Fitting a nanobody to a predicted ester cyclase

The target, a predicted ester cyclase from Halobacteria, or possibly one domain of it: MIIPENERLVRDFVADVLNDKRYDAITEYCHEDVVMHRPGDVDEVGLDAYIEHYRHLHRAFPDFHATIEDALADGDRVGLRLALTGTHEGELLGRAPTGTSVSFSAQIIYRLSDGRIAEEWHESDRLGLLRQLSAL

The starting binder, a 116-residue nanobody: QVQLQESGGGLVQAGGSLRLSCVASGRGSNIDLIVWFRQAPGKERKFVAAIEVGNTILAESVKGRFTISRDNAKNTVHLQMNSLKPEDTAVYYCHSDPFGSGRSYWGKGTQVTVSS

Co-folded model of the target and the binder:
Amino acid sequence: MIIPENERLVRDFVADVLNDKRYDAITEYCHEDVVMHRPGDVDEVGLDAYIEHYRHLHRAFPDFHATIEDALADGDRVGLRLALTGTHEGELLGRAPTGTSVSFSAQIIYRLSDGRIAEEWHESDRLGLLRQLSAL
Amino acid sequence: QVQLQESGGGLVQAGGSLRLSCVASGRGSNIDLIVWFRQAPGKERKFVAAIEVGNTILAESVKGRFTISRDNAKNTVHLQMNSLKPEDTAVYYCHSDPFGSGRSYWGKGTQVTVSS
């Protein structure tokens, strides 16, 4: 099976950065002015913001793991559906560490330019995550 | 930098109602996810309710009595508290965490006291 080059790059990014926590690799996968679009119309720009995003995520879940459930590539875009797991060991969403094992989903669309990530649009099930952390 | 301000607390008789407001202001203050917590003296903060663009959740202890809503034009979230009980007595805080920023924003809190 032939996987499009952009999809391969994004799959390698998930493996190296999200799962293997190689923050130094972010400078190789992403443009210097990479844009992270967040819910609520709050964009963050640049490698430092992108690195801090994953550092924060991994502080909250040191055993964080992302499984790619679906991947679609079309032109300069790659879309992923992710299943995310981890154990809540750092402050997140107003909650001190609970020790709870969680499972939640995310969808990310990446735009690539010249073999590097230029933009991402991220949505995740934050209310579902908060529900799991609140032991309701 | 985001600033959150709660209002609407006060003293109320059991069975009464209060409406809390959380107003977000400052740079990047577009309300995305707002969480209400409450803290009674000497107790850990407890989750009460959360709201994002199209979805809400409520703690089991307040379902049927509390509702949460947003007014995007005023960048405000409201917590409507009905059928109040003495055990609802606490300082109520609103909280925002722009996911991935590494920062938590907390209001200063508003006191709710429910007398029997």
């Amino acid at each position: 099976m032939i996987i499009p080059e952009n999809e391969r790059l994004v799959r390698d990014f998930v493996a190296d950065v999200l799962n293997d926590k190689r923050y130094d690799a972010i400078t190789e996968y992403c443009h210097e002015d990479v844009v992270m679009h967040r819910p609520g119309d709050v964009d963050e720009v640049g490698l430092d913001a992108y690195i801090e995003h994953y550092r924060h995520l991994h502080r909250a879940f040191p055993d964080f793991h992302a499984t790619i459930e679906d991947a679609l590539a079309d032109g300069d875009r790659v879309g992923l559906r992710l299943a995310l797991t981890g154990t809540h060991e750092g402050e997140l969403l107003g909650r001190a560490p609970t020790g709870t094992s969680v499972s939640f989903s995310a969808q990310i669309i990446y735009r690539l330019s010249d073999g590097r990530i230029a933009e991402e649009w991220h949505e995740s099930d934050r209310l579902g995550l908060l529900r799991q952390l609140s032991a309701l | 930098q985001v600033q959150l301000q709660e209002s609407g607390g006060g003293l109320v008789q059991a069975g009464g109602s209060l409406r809390l407001s959380c107003v977000a202001s400052g740079r990047g203050s577009n309300i995305d996810l707002i969480v209400w917590f409450r803290q009674a003296p000497g107790k850990e903060r407890k989750f009460v309710a959360a709201i994002e663009v199209g979805n809400t959740i409520l703690a089991e202890s307040v379902k049927g009595r509390f509702t949460i809503s947003r007014d995007n034009a005023k960048n405000t979230v409201h917590l409507q508290m009905n059928s109040l009980k003495p055990e609802d007595t606490a300082v109520y805080y609103c909280h925002s965490d722009p996911f991935g920023s590494g920062r938590s924003y907390w209001g200063k809190g508003t006191q709710v006291t429910v007398s029997s």

The site combines a helix carrying target R126, L127 and L130 with loops around target R38 and G94. At the start, binder D32 and E52 form salt bridges with R126, binder F99 lies against target H53 and R126, and framework aromatics cover G94 and L130.

Structures and binding outcomes here are all computed, and none is measured. Numbering runs sequentially along each chain, without an antibody scheme. Mutations are always in the binder, and each variant is compared with the reference, the best design so far.

Does D32→E + L33→V + T56→I make a better binder than the starting design?

Prediction: No, a far poorer one. In CDR1, D32 pairs with target R126 and L33 rests against it, while T56 in CDR2 only grazes the helix. A longer acid and a shorter hydrophobe may spoil the fit around that arginine, but the variant cannot be placed reliably.

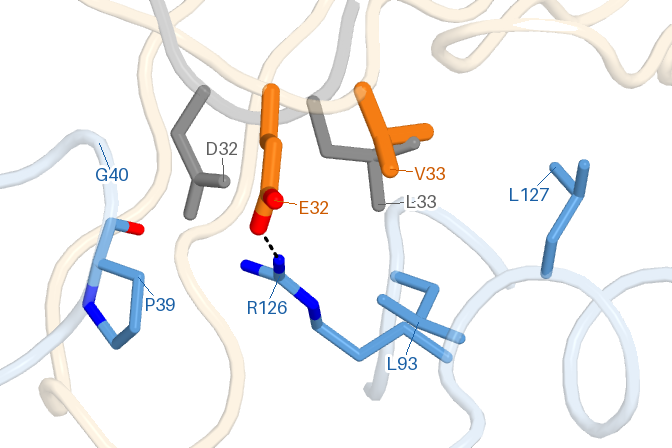
D32→E and L33→V near target P39 and R126, with old side chains gray, new ones orange and target residues blue. Each close-up shows one of several predicted models, with close polar atoms joined by dashes; the text counts only contacts that most of the models share.

True or false: would A59→M + D97→L + G100→R favor binding?

Prediction: False; it strongly disfavors binding. A59 has no stable contact, and D97 and G100 in CDR3 meet the target only lightly. An arginine near target R38 could be repelled, though with no dependable pose that remains a guess.

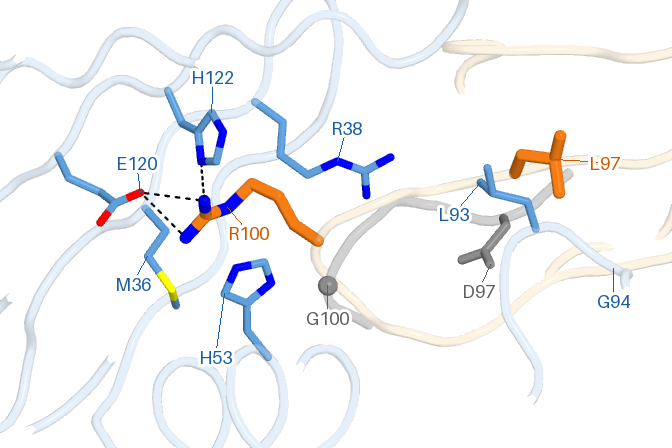
G100→R and D97→L near target R38, H53 and L93.

How does D97→T + F99→Y + S101→G + S104→T affect the bound state?

Prediction: It is destabilized. Y99 adds hydrogen bonds to the target backbone from H122 to S124 but gives up F99's contact with target H53, and binder D32 leaves target P39. The other positions make slight contact at most. Burying a hydroxyl may cost more than its bonds repay.

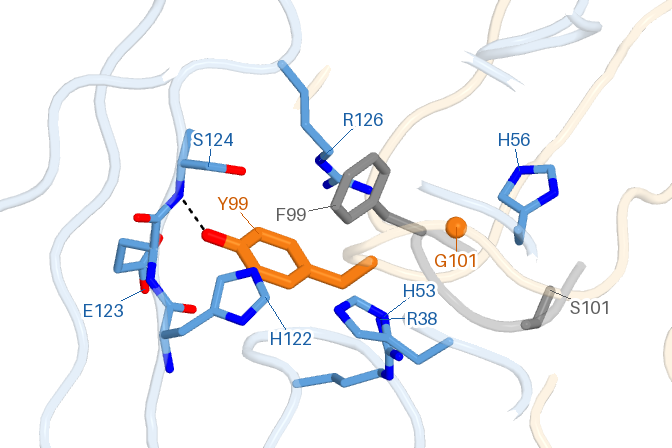
F99→Y and S101→G near target R38, H53, H122 and S124.

Is the I31→D + I57→L + S104→Q variant a better binder?

Prediction: Yes, and it becomes the reference. Position 31, previously without a steady partner, now forms a salt bridge with target R126. The longer Q104 lies against target E91 and hydrogen-bonds to the backbone of target G94. Binder L57 keeps target L127 and R131 but loses L130. The new polar contacts plausibly help, though no mutation is tested alone.

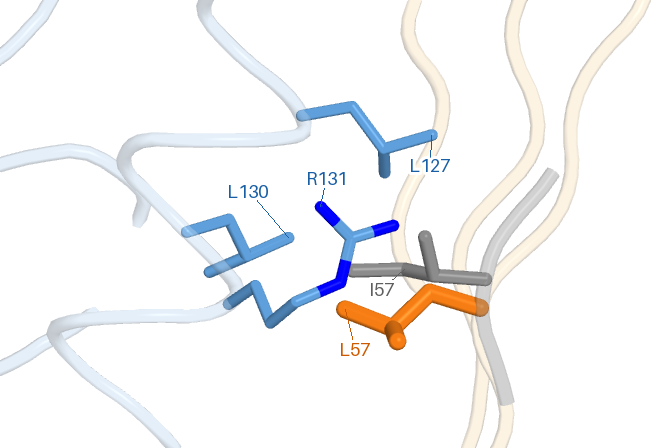
I57→L beside target L127, L130 and R131.

True or false: would G28→F + H95→V + S101→N + G102→D favor binding?

Prediction: False; it disfavors binding. H95 sits against target L93 and G94 and bonds to the G94 backbone, all of which valine loses. D102 gains a salt bridge with target R59 and a hydrogen bond to target H56, but approaches the like charge of target E52. F28 and N101 stay peripheral. The pose shifts, and binder D32 loses its bridge to target R126.

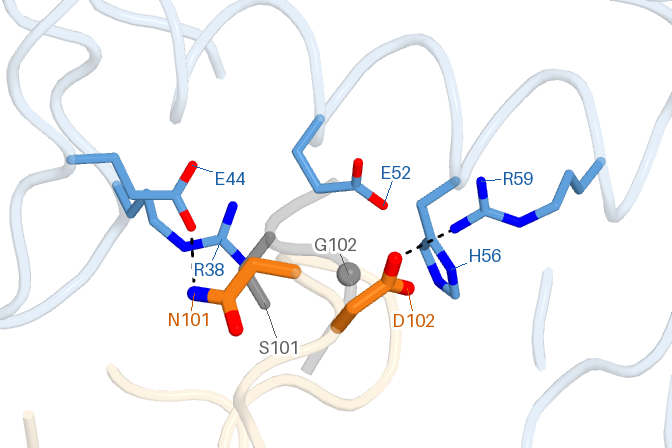
G102→D and S101→N near target E44, E52, H56 and R59.

What does D31→K + L33→D + A50→F + G100→T do to the bound state?

Prediction: It is greatly destabilized. No reliable pose emerges, so the cause is uncertain. Lysine reverses a charge that pairs with target R126, and aspartate replaces the leucine beside that arginine. Threonine might disturb G100's backbone bonds to target R38 and H53, and F50 adds bulk near the helix.

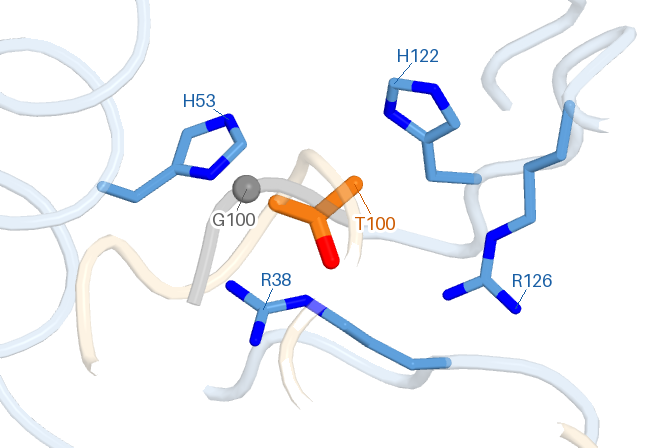
G100→T near target R38, H53, H122 and R126.

Does D31→N + L57→V + S101→R improve on the reference?

Prediction: No, it is a much poorer binder. Neutral N31 loses the salt bridge with target R126, and binder D32 loses its own. R101 reaches target E44 but also presses against the positive target R38. V57 keeps the leucine's partners, so charge seems the likelier problem.

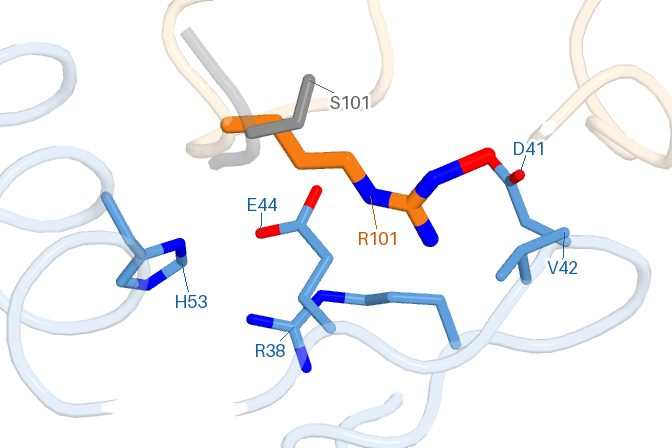
S101→R near target R38 and E44.

True or false: would L58→Y + P98→D + G100→Y favor binding?

Prediction: True, and all three mutations carry forward. Where glycine offers only backbone bonds, Y100 sets a ring among target R38, P39, H53, H122 and R126 and bonds to the backbone of target S124. D98 trades proline's contact with target V42 for a salt bridge with R38, despite target E44 nearby. Y58 only brushes target L136. Filling space and matching charge probably both contribute.

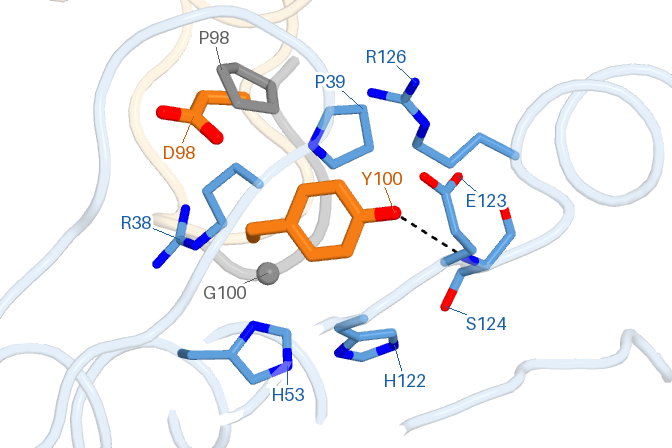
G100→Y and P98→D among target R38, H53, H122 and S124.

How does the bound state respond to L33→T + D97→N + Y100→I + S101→Y?

Prediction: It is strongly destabilized. I100 contacts target M36, R38 and H53 but no longer reaches H122, S124 or R126. N97 loses the aspartate's bond to target G94. T33 now hydrogen-bonds to target R126 and Y101 meets target E44 and A49, apparently too little compensation.

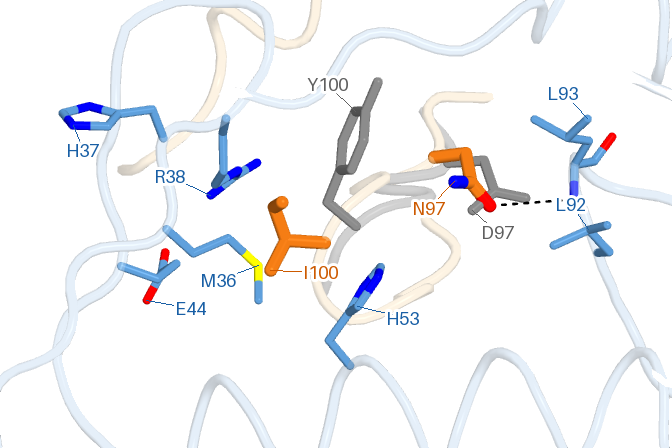
Y100→I and D97→N near target M36, R38, H53 and L93.

Is the L33→D + D97→I + D98→W + Y100→S variant a better binder?

Prediction: No, a far poorer one. Small S100 gives up much of the tyrosine's contact. W98 takes over several of those partners, at the cost of the salt bridge with target R38. I97 cannot keep the bonds to the backbone of target L93 and G94. These losses seem to outweigh D33's new bridge to target R126.

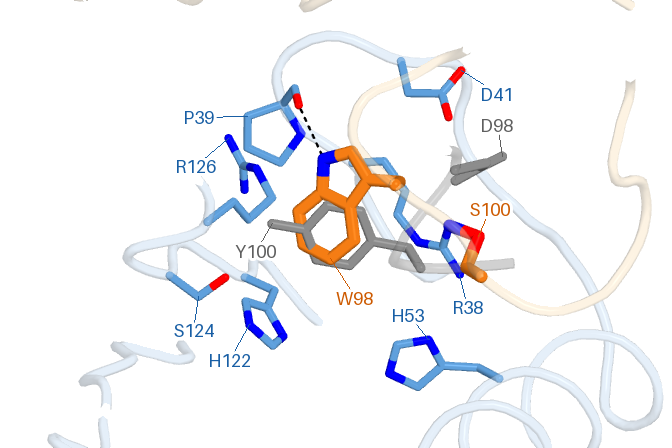
Y100→S and D98→W near target R38, P39, H122 and R126.

True or false: would S29→F + N30→F + Y100→F + R103→K favor binding?

Prediction: False; it disfavors binding. F100 stays against target R38, P39 and H122 but, lacking the hydroxyl, loses the bond to target S124. K103 drops the arginine's salt bridge with target E44. F30 gains contact with target D41, while F29 finds no partner. The lost polar contacts may explain the decline.

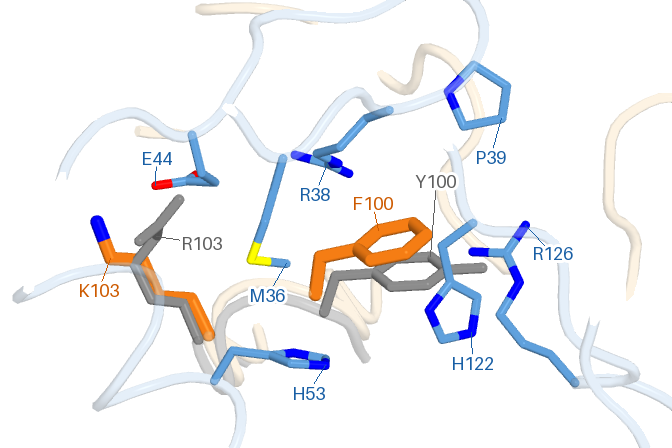
Y100→F and R103→K near target R38, E44 and H122.

What is the impact of V35→E + T56→Y + D97→E + Y100→W on the bound state?

Prediction: It is severely destabilized. E35 swaps valine's hydrophobic contact with target L130 for a salt bridge with target R95, and binder F47 loses target L130 and L136. W100 reaches target L57 but lacks the bond to target S124. E97 keeps the aspartate's contacts and Y56 remains marginal. A disturbed hydrophobic patch and an ill-fitting ring are both plausible causes.

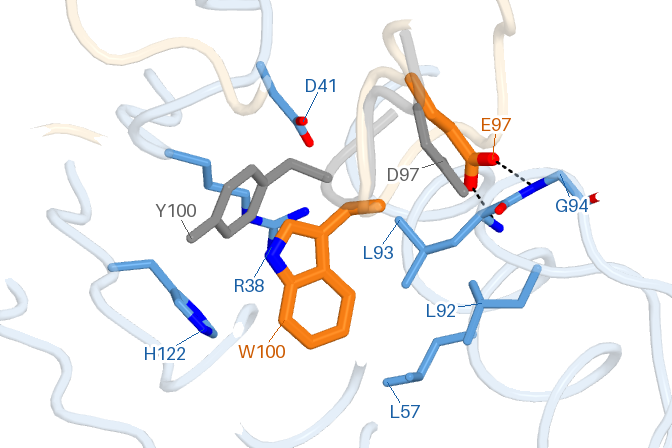
Y100→W and D97→E near target R38, L57, L93 and H122.

Does D31→S + F99→V + Y100→Q give a better binder?

Prediction: No, a much poorer one. In the reference, F99 occupies a largely hydrophobic pocket including target L57, L92, L93, F104 and L129. V99 meets only target R38, Q100 meets only target E44, and S31 loses the bridge to target R126. Removing both rings likely strips out the core of the interface.

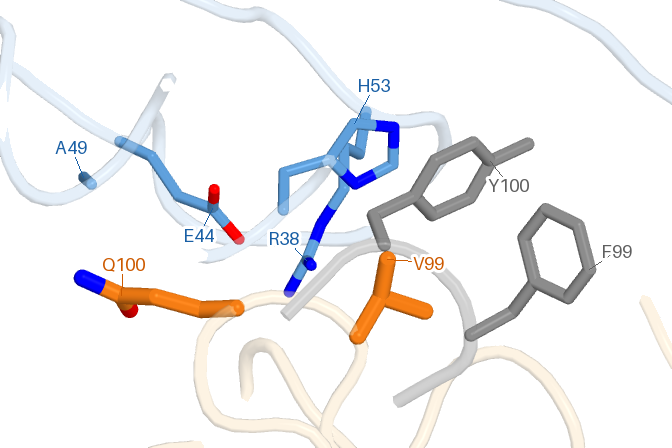
Y100→Q and F99→V near target R38 and E44, with the old binder laid onto the new pose.

True or false: would N30→Y + L33→D + T56→S favor binding?

Prediction: False; it strongly disfavors binding. D33 stays against target R126 and adds a salt bridge, while positions 30 and 56 contribute little before or after. Farther away, binder D97 loses its bond to target G94, and binder F99 and Y100 lose contacts with target S124. These changes do not fully explain so large a drop.

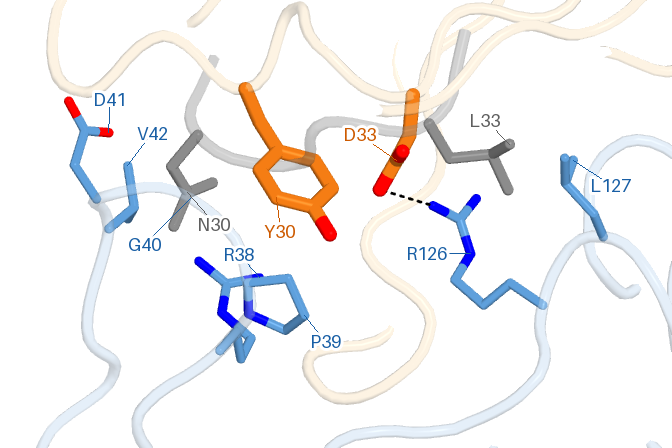
N30→Y and L33→D near target G40, D41 and R126.

How does G28→T + F99→W + S101→T + R103→E affect the bound state?

Prediction: It is stabilized, and this variant becomes the reference. W99 keeps most of the phenylalanine's pocket and adds a hydrogen bond to target S124, while its backbone bonds to target H53 and H56. E103 loses the bridge to target E44, but binder R27 picks it up, albeit near target R38. T28 and T101 make little or no contact. A larger ring with a hydrogen-bond donor may suit the pocket, though its effect is not isolated.

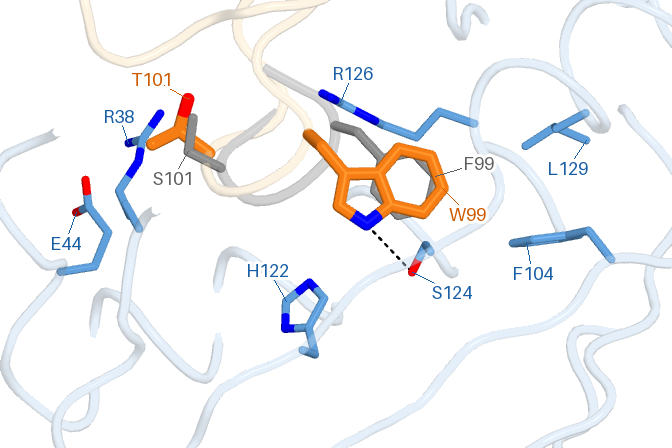
F99→W and S101→T near target F104, S124, R126 and L129.

That variant is the best overall, predicted to bind far better than the start, with a confidently modeled interface. It carries G28→T + I31→D + I57→L + L58→Y + P98→D + F99→W + G100→Y + S101→T + R103→E + S104→Q.

Its sequence: QVQLQESGGGLVQAGGSLRLSCVASGRTSNDDLIVWFRQAPGKERKFVAAIEVGNTLYAESVKGRFTISRDNAKNTVHLQMNSLKPEDTAVYYCHSDDWYTGEQYWGKGTQVTVSS

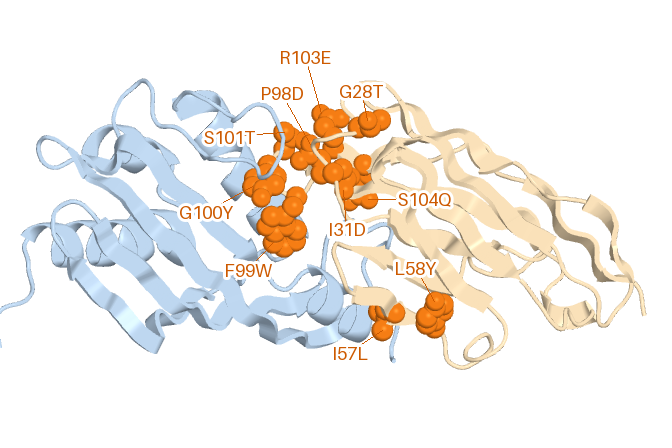
The final complex, with the target pale blue, the binder pale orange and side chains that differ from the start as orange spheres.

So what does this target want? Since the mutations come in groups, each preference is an inference. The predictions favor neighboring aromatics in CDR3: tryptophan at 99 for the pocket around target F104 and L129, and tyrosine at 100 against target R38 and H122, with aspartate at 98 pairing with R38. They favor binder H95, D97 and Q104 for hydrogen bonds to the backbone of target L93 and G94, with binder F37 and W106 alongside. The target's L127, L130 and L136 call for hydrophobic side chains at binder 35, 47 and 57.

Around target R126, the predictions favor leucine at binder 33 with acids nearby. Binder E52 supplies the final salt bridge, and D31 forms one in earlier references. Changes to avoid include aspartate at 33, a charge at 35, removing the acid at 31, arginine at 100 or 101 near target R38, and trading the rings at 95, 99 or 100 for smaller side chains. Several variants gain a salt bridge and are still predicted to bind worse, so weigh each new contact against those it displaces.